# Side-chain swaps in a nanobody designed against HsaB

The starting design is a 118-residue nanobody with no reliably predicted position on its target, an archaeal HsaB, the reductase subunit of a flavin-dependent monooxygenase. All structures and binding effects here are computed and await experimental confirmation.

Target: MDCLRDFMRRTPQCVTVVATYVDGVPHGMTVSSFTSVSLEPPLVVVALQRDTRTCQAILQSGRFSVNLLGEGQEAVSDIFAYAEHSRRFSQVGYTVKDGVYPVLDGVVAALFCRTVDIYGVGDHKLIVGEVAGCEIYSDELPLIYLQRRYYGVGAPKS

Starting design: EVQLVESGGGVVQPGGSLRLSCAASGFTLSRYFMAWYRQAAGIERELIASIVRNGYIYYVDSVKGRFTISRDNSENTMYLQMNSLRAEDTGLYYCARFGAGPDEPDYWGQGTLVTVSS

Numbering is sequential along each chain and follows no antibody scheme. Every swap is in the binder, within its loops CDR1, CDR2 and CDR3. Each design is made from the running best, initially the starting design.

## 1. Val52Ile

This swap lengthens Val52 in CDR2, whose partners cannot be assigned in the starting design. Affinity is estimated to be lower than that of the running best. The variant's placement is also uncertain, so contacts cannot explain the loss, and valine stays.

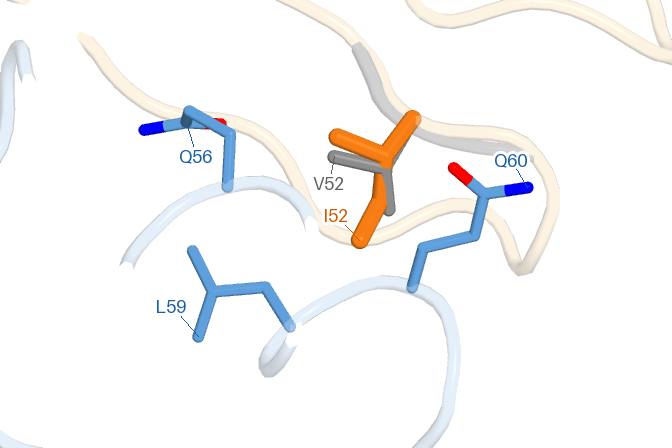
Val52Ile near target Gln56, Leu59 and Gln60, with the old binder laid onto the new pose; close-ups show old side chains in gray, new ones in orange and target residues in blue. Throughout, dashed lines are the polar contacts of just the one model drawn; the text counts only contacts that most of the models share.

## 2. Gly99Trp + Pro102His

Aromatic side chains replace Gly99 and Pro102 in CDR3, neither of which has defined contacts. Predicted binding shows a loss relative to the running best. No dependable binding mode emerges to suggest why, and both swaps are dropped.

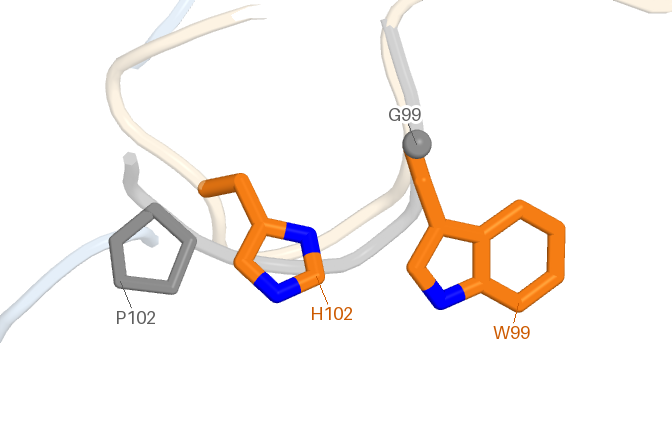
Gly99Trp + Pro102His, with the old binder laid onto the new pose.

## 3. Pro102Phe

Pro102, still without assignable partners, becomes phenylalanine. With this swap, the binder is modelled to hold the target less firmly. Its position remains unresolved, and proline is kept. Both replacements of this proline accompany losses, so its rigidity may help shape CDR3.

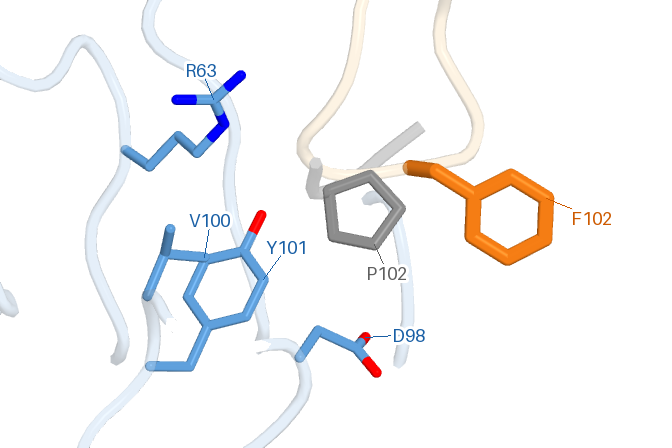
Pro102Phe with target Arg63, Asp98, Val100 and Tyr101.

## 4. Tyr56Phe + Ala100Leu

Tyr56 in CDR2 loses its hydroxyl and Ala100 in CDR3 grows larger; neither has established contacts. The pair is expected to strengthen the complex and enters the running best.

The binder now has a defined site. Phe56 rests against target Leu59, Ile118 and Lys125, and Leu100 against target Arg114. Lysine and arginine have hydrocarbon stems beneath their charged tips, so both patches plausibly welcome nonpolar side chains. Neither swap can be credited alone.

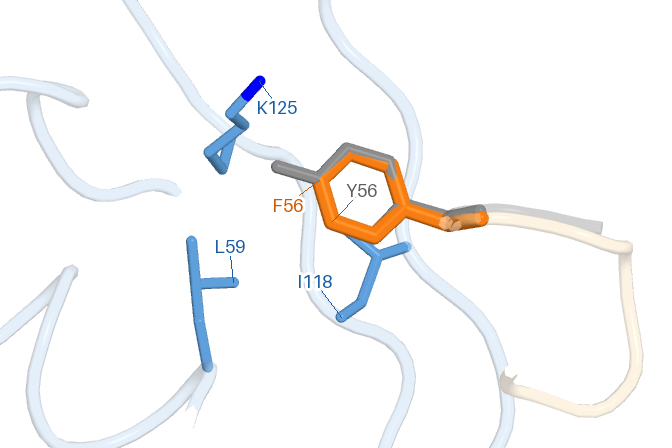
Tyr56Phe with target Leu59, Ile118 and Lys125.

## 5. Gly101Asp

Gly101 in CDR3, which grazes target Arg63, becomes aspartate. In predicted binding, the variant falls far short of the running best and is discarded. Although a carboxylate could pair with arginine, the binder no longer settles in one place. The loop may need glycine's small size or backbone freedom.

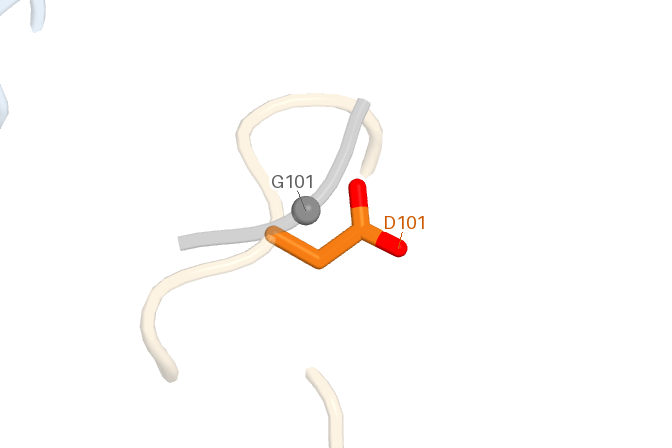
Gly101Asp in close-up.

## 6. Asn54Arg + Glu104Trp

Asn54 in CDR2 lies against target Asp117 and Tyr119, hydrogen-bonding through its backbone to Asp117 and through its side chain to the backbone of target Ile118. Glu104 in CDR3 touches target Arg63. Incorporating arginine and tryptophan, respectively, is predicted to reduce affinity sharply.

The interface becomes undefined, and neither swap is kept. Added bulk or lost polar pairing at either site could be responsible.

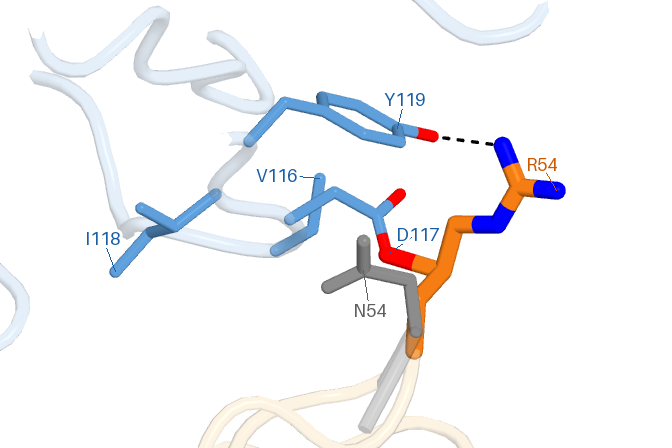
Asn54Arg with target Val116, Asp117, Ile118 and Tyr119.

## 7. Asn54Ser + Glu104Gly

The same positions now shrink: Asn54, beside target Asp117 to Tyr119, and Glu104, beside target Arg63. Estimated affinity is far lower than that of the running best, which stands. Again no contacts can be trusted. Since larger and smaller pairs both fare badly, losing the original interactions seems a better explanation than crowding alone.

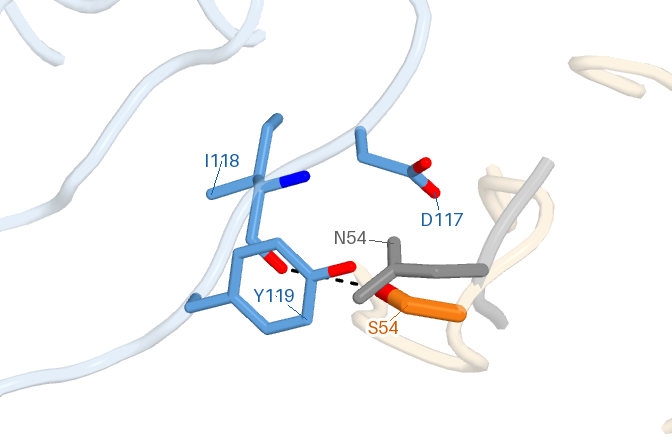
Asn54Ser with target Asp117, Ile118 and Tyr119.

## 8. Leu29Phe + Phe33Val

Both swaps lie in CDR1, where Leu29 has no lasting contact with the target and Phe33 leans on target Gly62 and Thr115. Computed binding shows a gain over the running best, and both are carried forward.

Phe29 stays off the interface, while Val33 meets target Val116. Binder Val52, Arg53 and Phe98 gain packing against target Val116, Asp117 and Arg114, respectively, although Val52 leaves target Ile118 and binder Tyr58 leaves target Leu59. A smaller residue 33 may let its neighbors settle onto the target strand, but the two swaps are not tested separately.

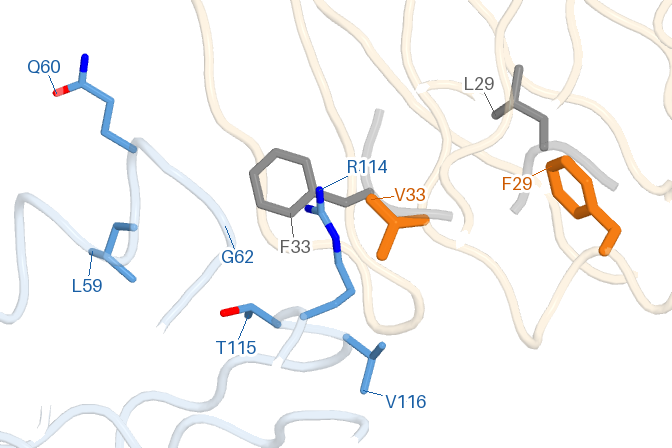
Leu29Phe + Phe33Val with target Leu59, Gln60, Gly62, Arg114, Thr115 and Val116.

## 9. Arg53Asn + Leu100Tyr

Arg53 in CDR2 forms a salt bridge with target Asp117 and a backbone-to-backbone hydrogen bond with target Val116. Leu100 nestles against target Arg114, Glu130 and Ala132, its backbone bonded to Arg63. With both swaps, the binder is predicted to hold the target much less firmly.

The variant has no clear placement and is set aside. Asparagine cannot supply the salt bridge, and tyrosine may be too large for the leucine site; either could account for the loss.

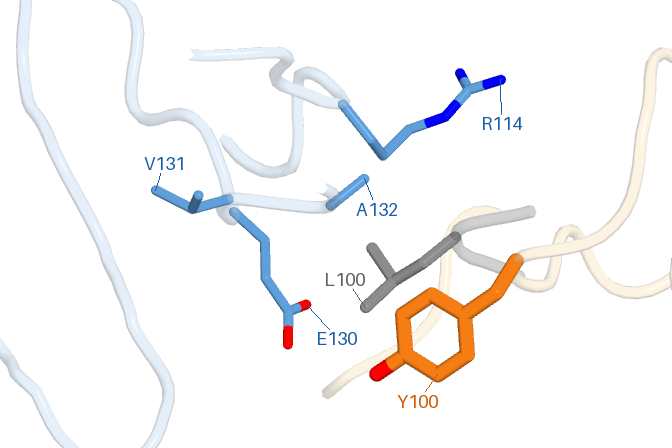
Leu100Tyr, laid onto the earlier design's pose, with target Arg114, Glu130, Val131 and Ala132.

## 10. Asn54Glu

Asn54, hydrogen-bonded to target Asp117 and Ile118, becomes glutamate. The swap is expected to weaken the complex greatly and is not retained. The binding mode is no longer resolved. Glutamate lacks the amide's hydrogen-bond donor and would bring negative charge near target Asp117, both likely liabilities.

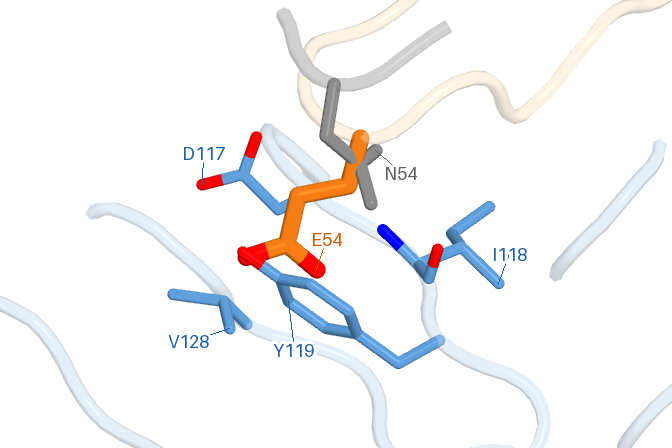
Asn54Glu, laid onto the earlier design's pose, with target Asp117, Ile118, Tyr119 and Val128.

## 11. Arg31Asn

Arg31 in CDR1, which makes no persistent contact with the target, becomes asparagine. The variant roughly matches the running best in predicted binding, and arginine stays. Asn31 finds no partner either, suggesting that charge here matters little.

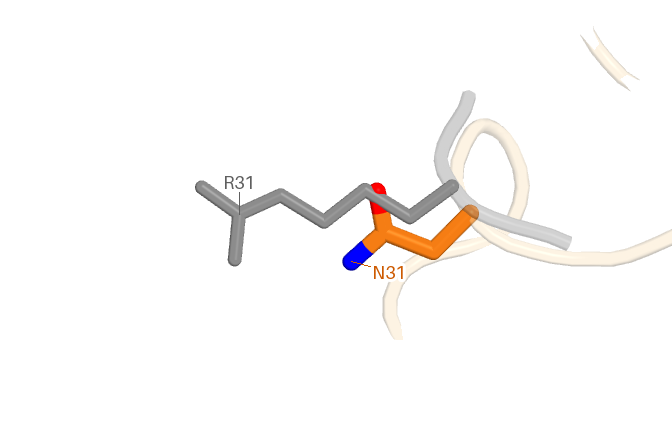
Arg31Asn in close-up.

## 12. Arg53Gly + Gly101Leu

Arg53 gives up the side chain that pairs with target Asp117, while Gly101, whose backbone hydrogen-bonds to target Arg63, acquires one. Incorporating both swaps is predicted to cut affinity severely, and they are dropped. The variant cannot be placed reliably. The missing salt bridge, a distorted CDR3 or both may be the cause.

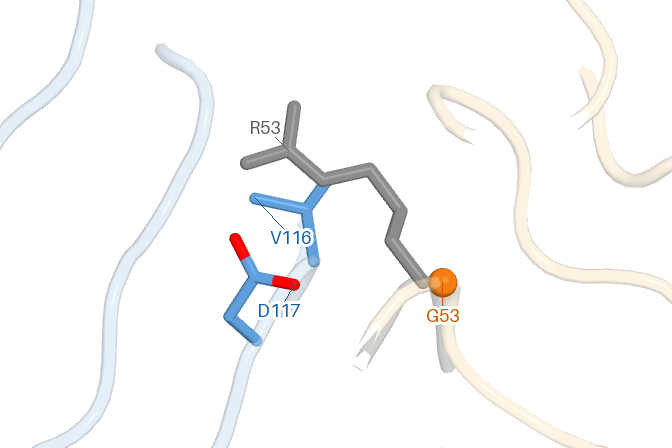
Arg53Gly, laid onto the earlier design's pose, with target Val116 and Asp117.

## 13. Phe98Tyr + Leu100Phe

In CDR3, Phe98 and Leu100 both press against target Arg114, and Leu100 also reaches target Glu130 and Ala132. The double variant's affinity is estimated to be far below that of the running best, which is unchanged. Its contacts are indeterminate. Both aromatic replacements of Leu100 accompany large losses, hinting at limited room, though each comes with another swap.

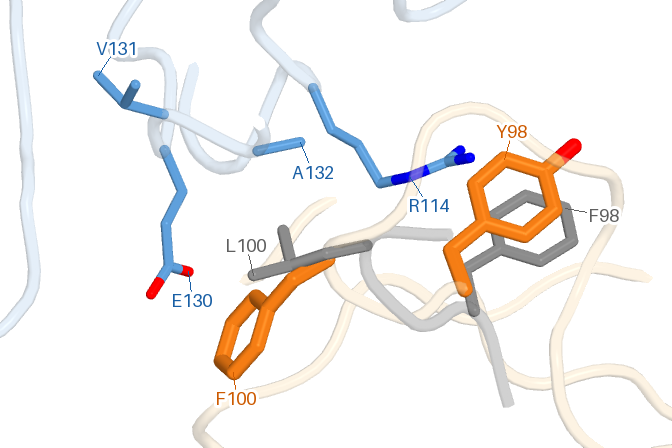
Phe98Tyr + Leu100Phe with target Arg114, Glu130, Val131 and Ala132.

## 14. Ile57Pro

Ile57 in CDR2, which has no consistent contact with the target, becomes proline. Predicted binding shows a large gain, and this design becomes the running best.

Pro57 does not engage the target either, but binder Val52 regains its contact with target Ile118. Proline restricts backbone rotation and may hold CDR2 in a shape that suits the target strand. The contacts alone do not explain so large a gain.

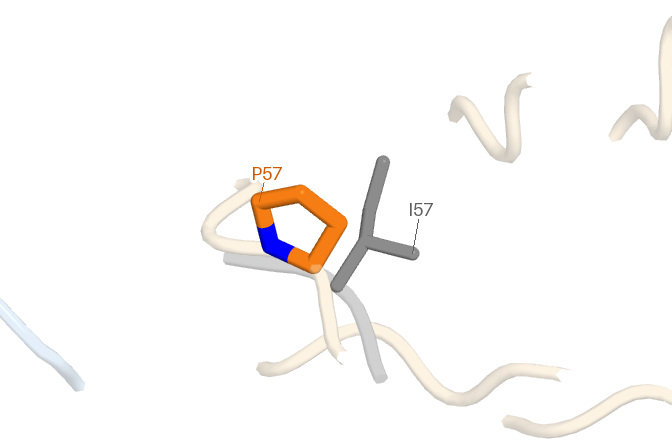
Ile57Pro in close-up.

## 15. Val52Ile

Val52, now seated on target Val116, Asp117 and Ile118, is again extended by a methyl group. With isoleucine, the binder is modelled to hold the target far less firmly, and valine stays. The variant lacks a well-defined position. Isoleucine does worse in both backgrounds, consistent with a space that just fits valine.

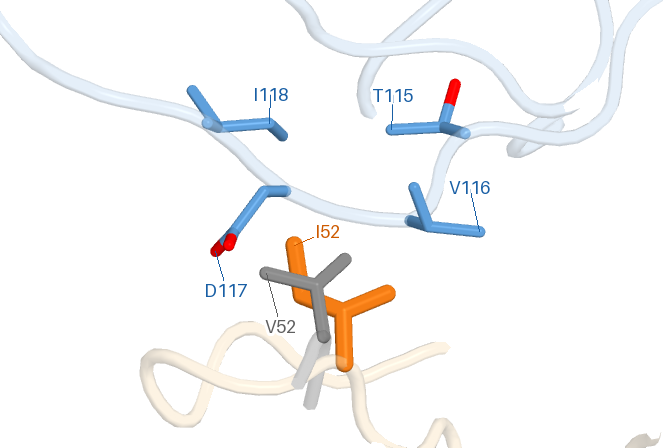
Val52Ile with target Thr115, Val116, Asp117 and Ile118.

## 16. Val33Met + Phe98Leu

In the running best, Val33 lightly brushes target Arg114, Thr115 and Val116, and Phe98 lies against target Arg114. The two swaps are expected to weaken the complex markedly, and neither is kept.

Met33 skims target Gly62, Arg114 and Thr115, and Leu98 still meets Arg114. Binder Tyr58 gains a hydrogen bond to target Gln60, while binder Leu100 parts from target Ala132. These modest changes leave the size of the loss unexplained. A flat ring may suit arginine better than leucine does, or methionine may crowd the interface.

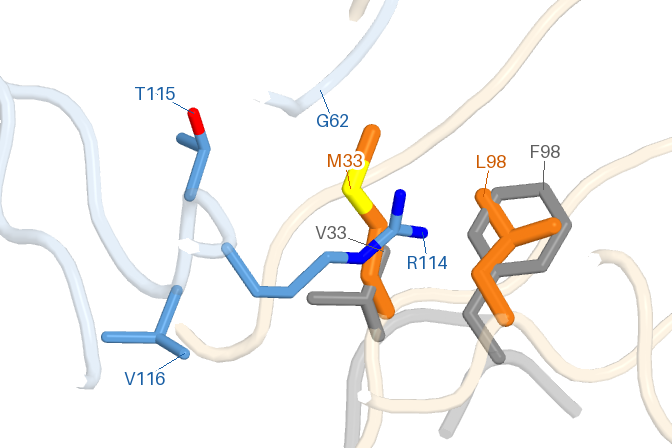
Val33Met + Phe98Leu with target Gly62, Arg114, Thr115 and Val116.

## 17. Asn54Tyr

Asn54, still bonded to target Asp117 and Ile118 and touching Tyr119, becomes tyrosine. The variant is predicted to underperform the running best by a wide margin and is discarded. No stable placement is found. Every replacement tried here accompanies a large loss, including glutamate and tyrosine on their own, suggesting that asparagine's short amide particularly suits the target backbone.

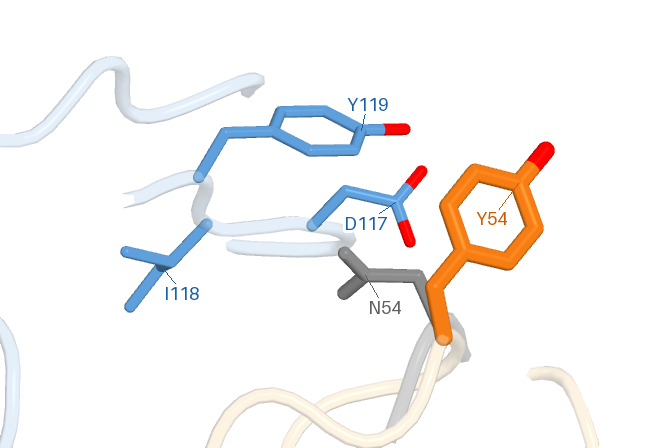
Asn54Tyr with target Asp117, Ile118 and Tyr119.

## The resulting design and the target's preferences

The overall best is design 14, which carries Leu29Phe + Phe33Val + Tyr56Phe + Ile57Pro + Ala100Leu. Its predicted binding is far better than that of the starting design, and its interface is modelled with confidence.

Final design: EVQLVESGGGVVQPGGSLRLSCAASGFTFSRYVMAWYRQAAGIERELIASIVRNGFPYYVDSVKGRFTISRDNSENTMYLQMNSLRAEDTGLYYCARFGLGPDEPDYWGQGTLVTVSS

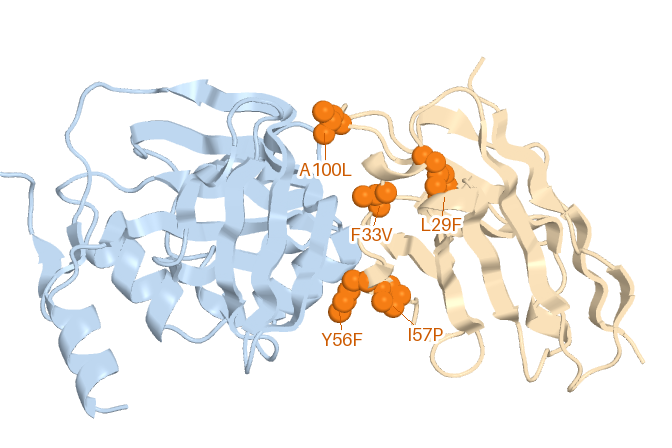
The final complex, with the target in pale blue, the binder in pale orange and side chains that differ from the start as orange spheres.

The predictions favor a CDR2 fitted closely to the target strand from Val116 to Tyr119. This calls for compact valine at binder position 52, arginine at 53 to pair with target Asp117, and asparagine at 54 to bond with the backbone of target Ile118. Nonpolar Phe56 covers target Leu59, Ile118 and Lys125, and Tyr58 rests on target Leu59 and Gln60. Proline at 57 probably helps through loop shape, and a small residue at 33 appears to suit the adjoining space.

In CDR3, the favored arrangement centers on target Arg63 and Arg114. The binder backbone from Gly99 to Gly101 hydrogen-bonds to Arg63, Gly99 also bonds to Arg114, and acidic Glu104 forms salt bridges with both. Aromatic Phe98 and aliphatic Leu100 lie against target Arg114, while Pro102 touches target Asp98.

The predictions argue most directly against enlarging binder Val52 to isoleucine, replacing Asn54, or placing aspartate at 101. With less certainty, because the swaps come in pairs, they also disfavor aromatic residues at 100 and the loss of Arg53, Phe98 or Glu104.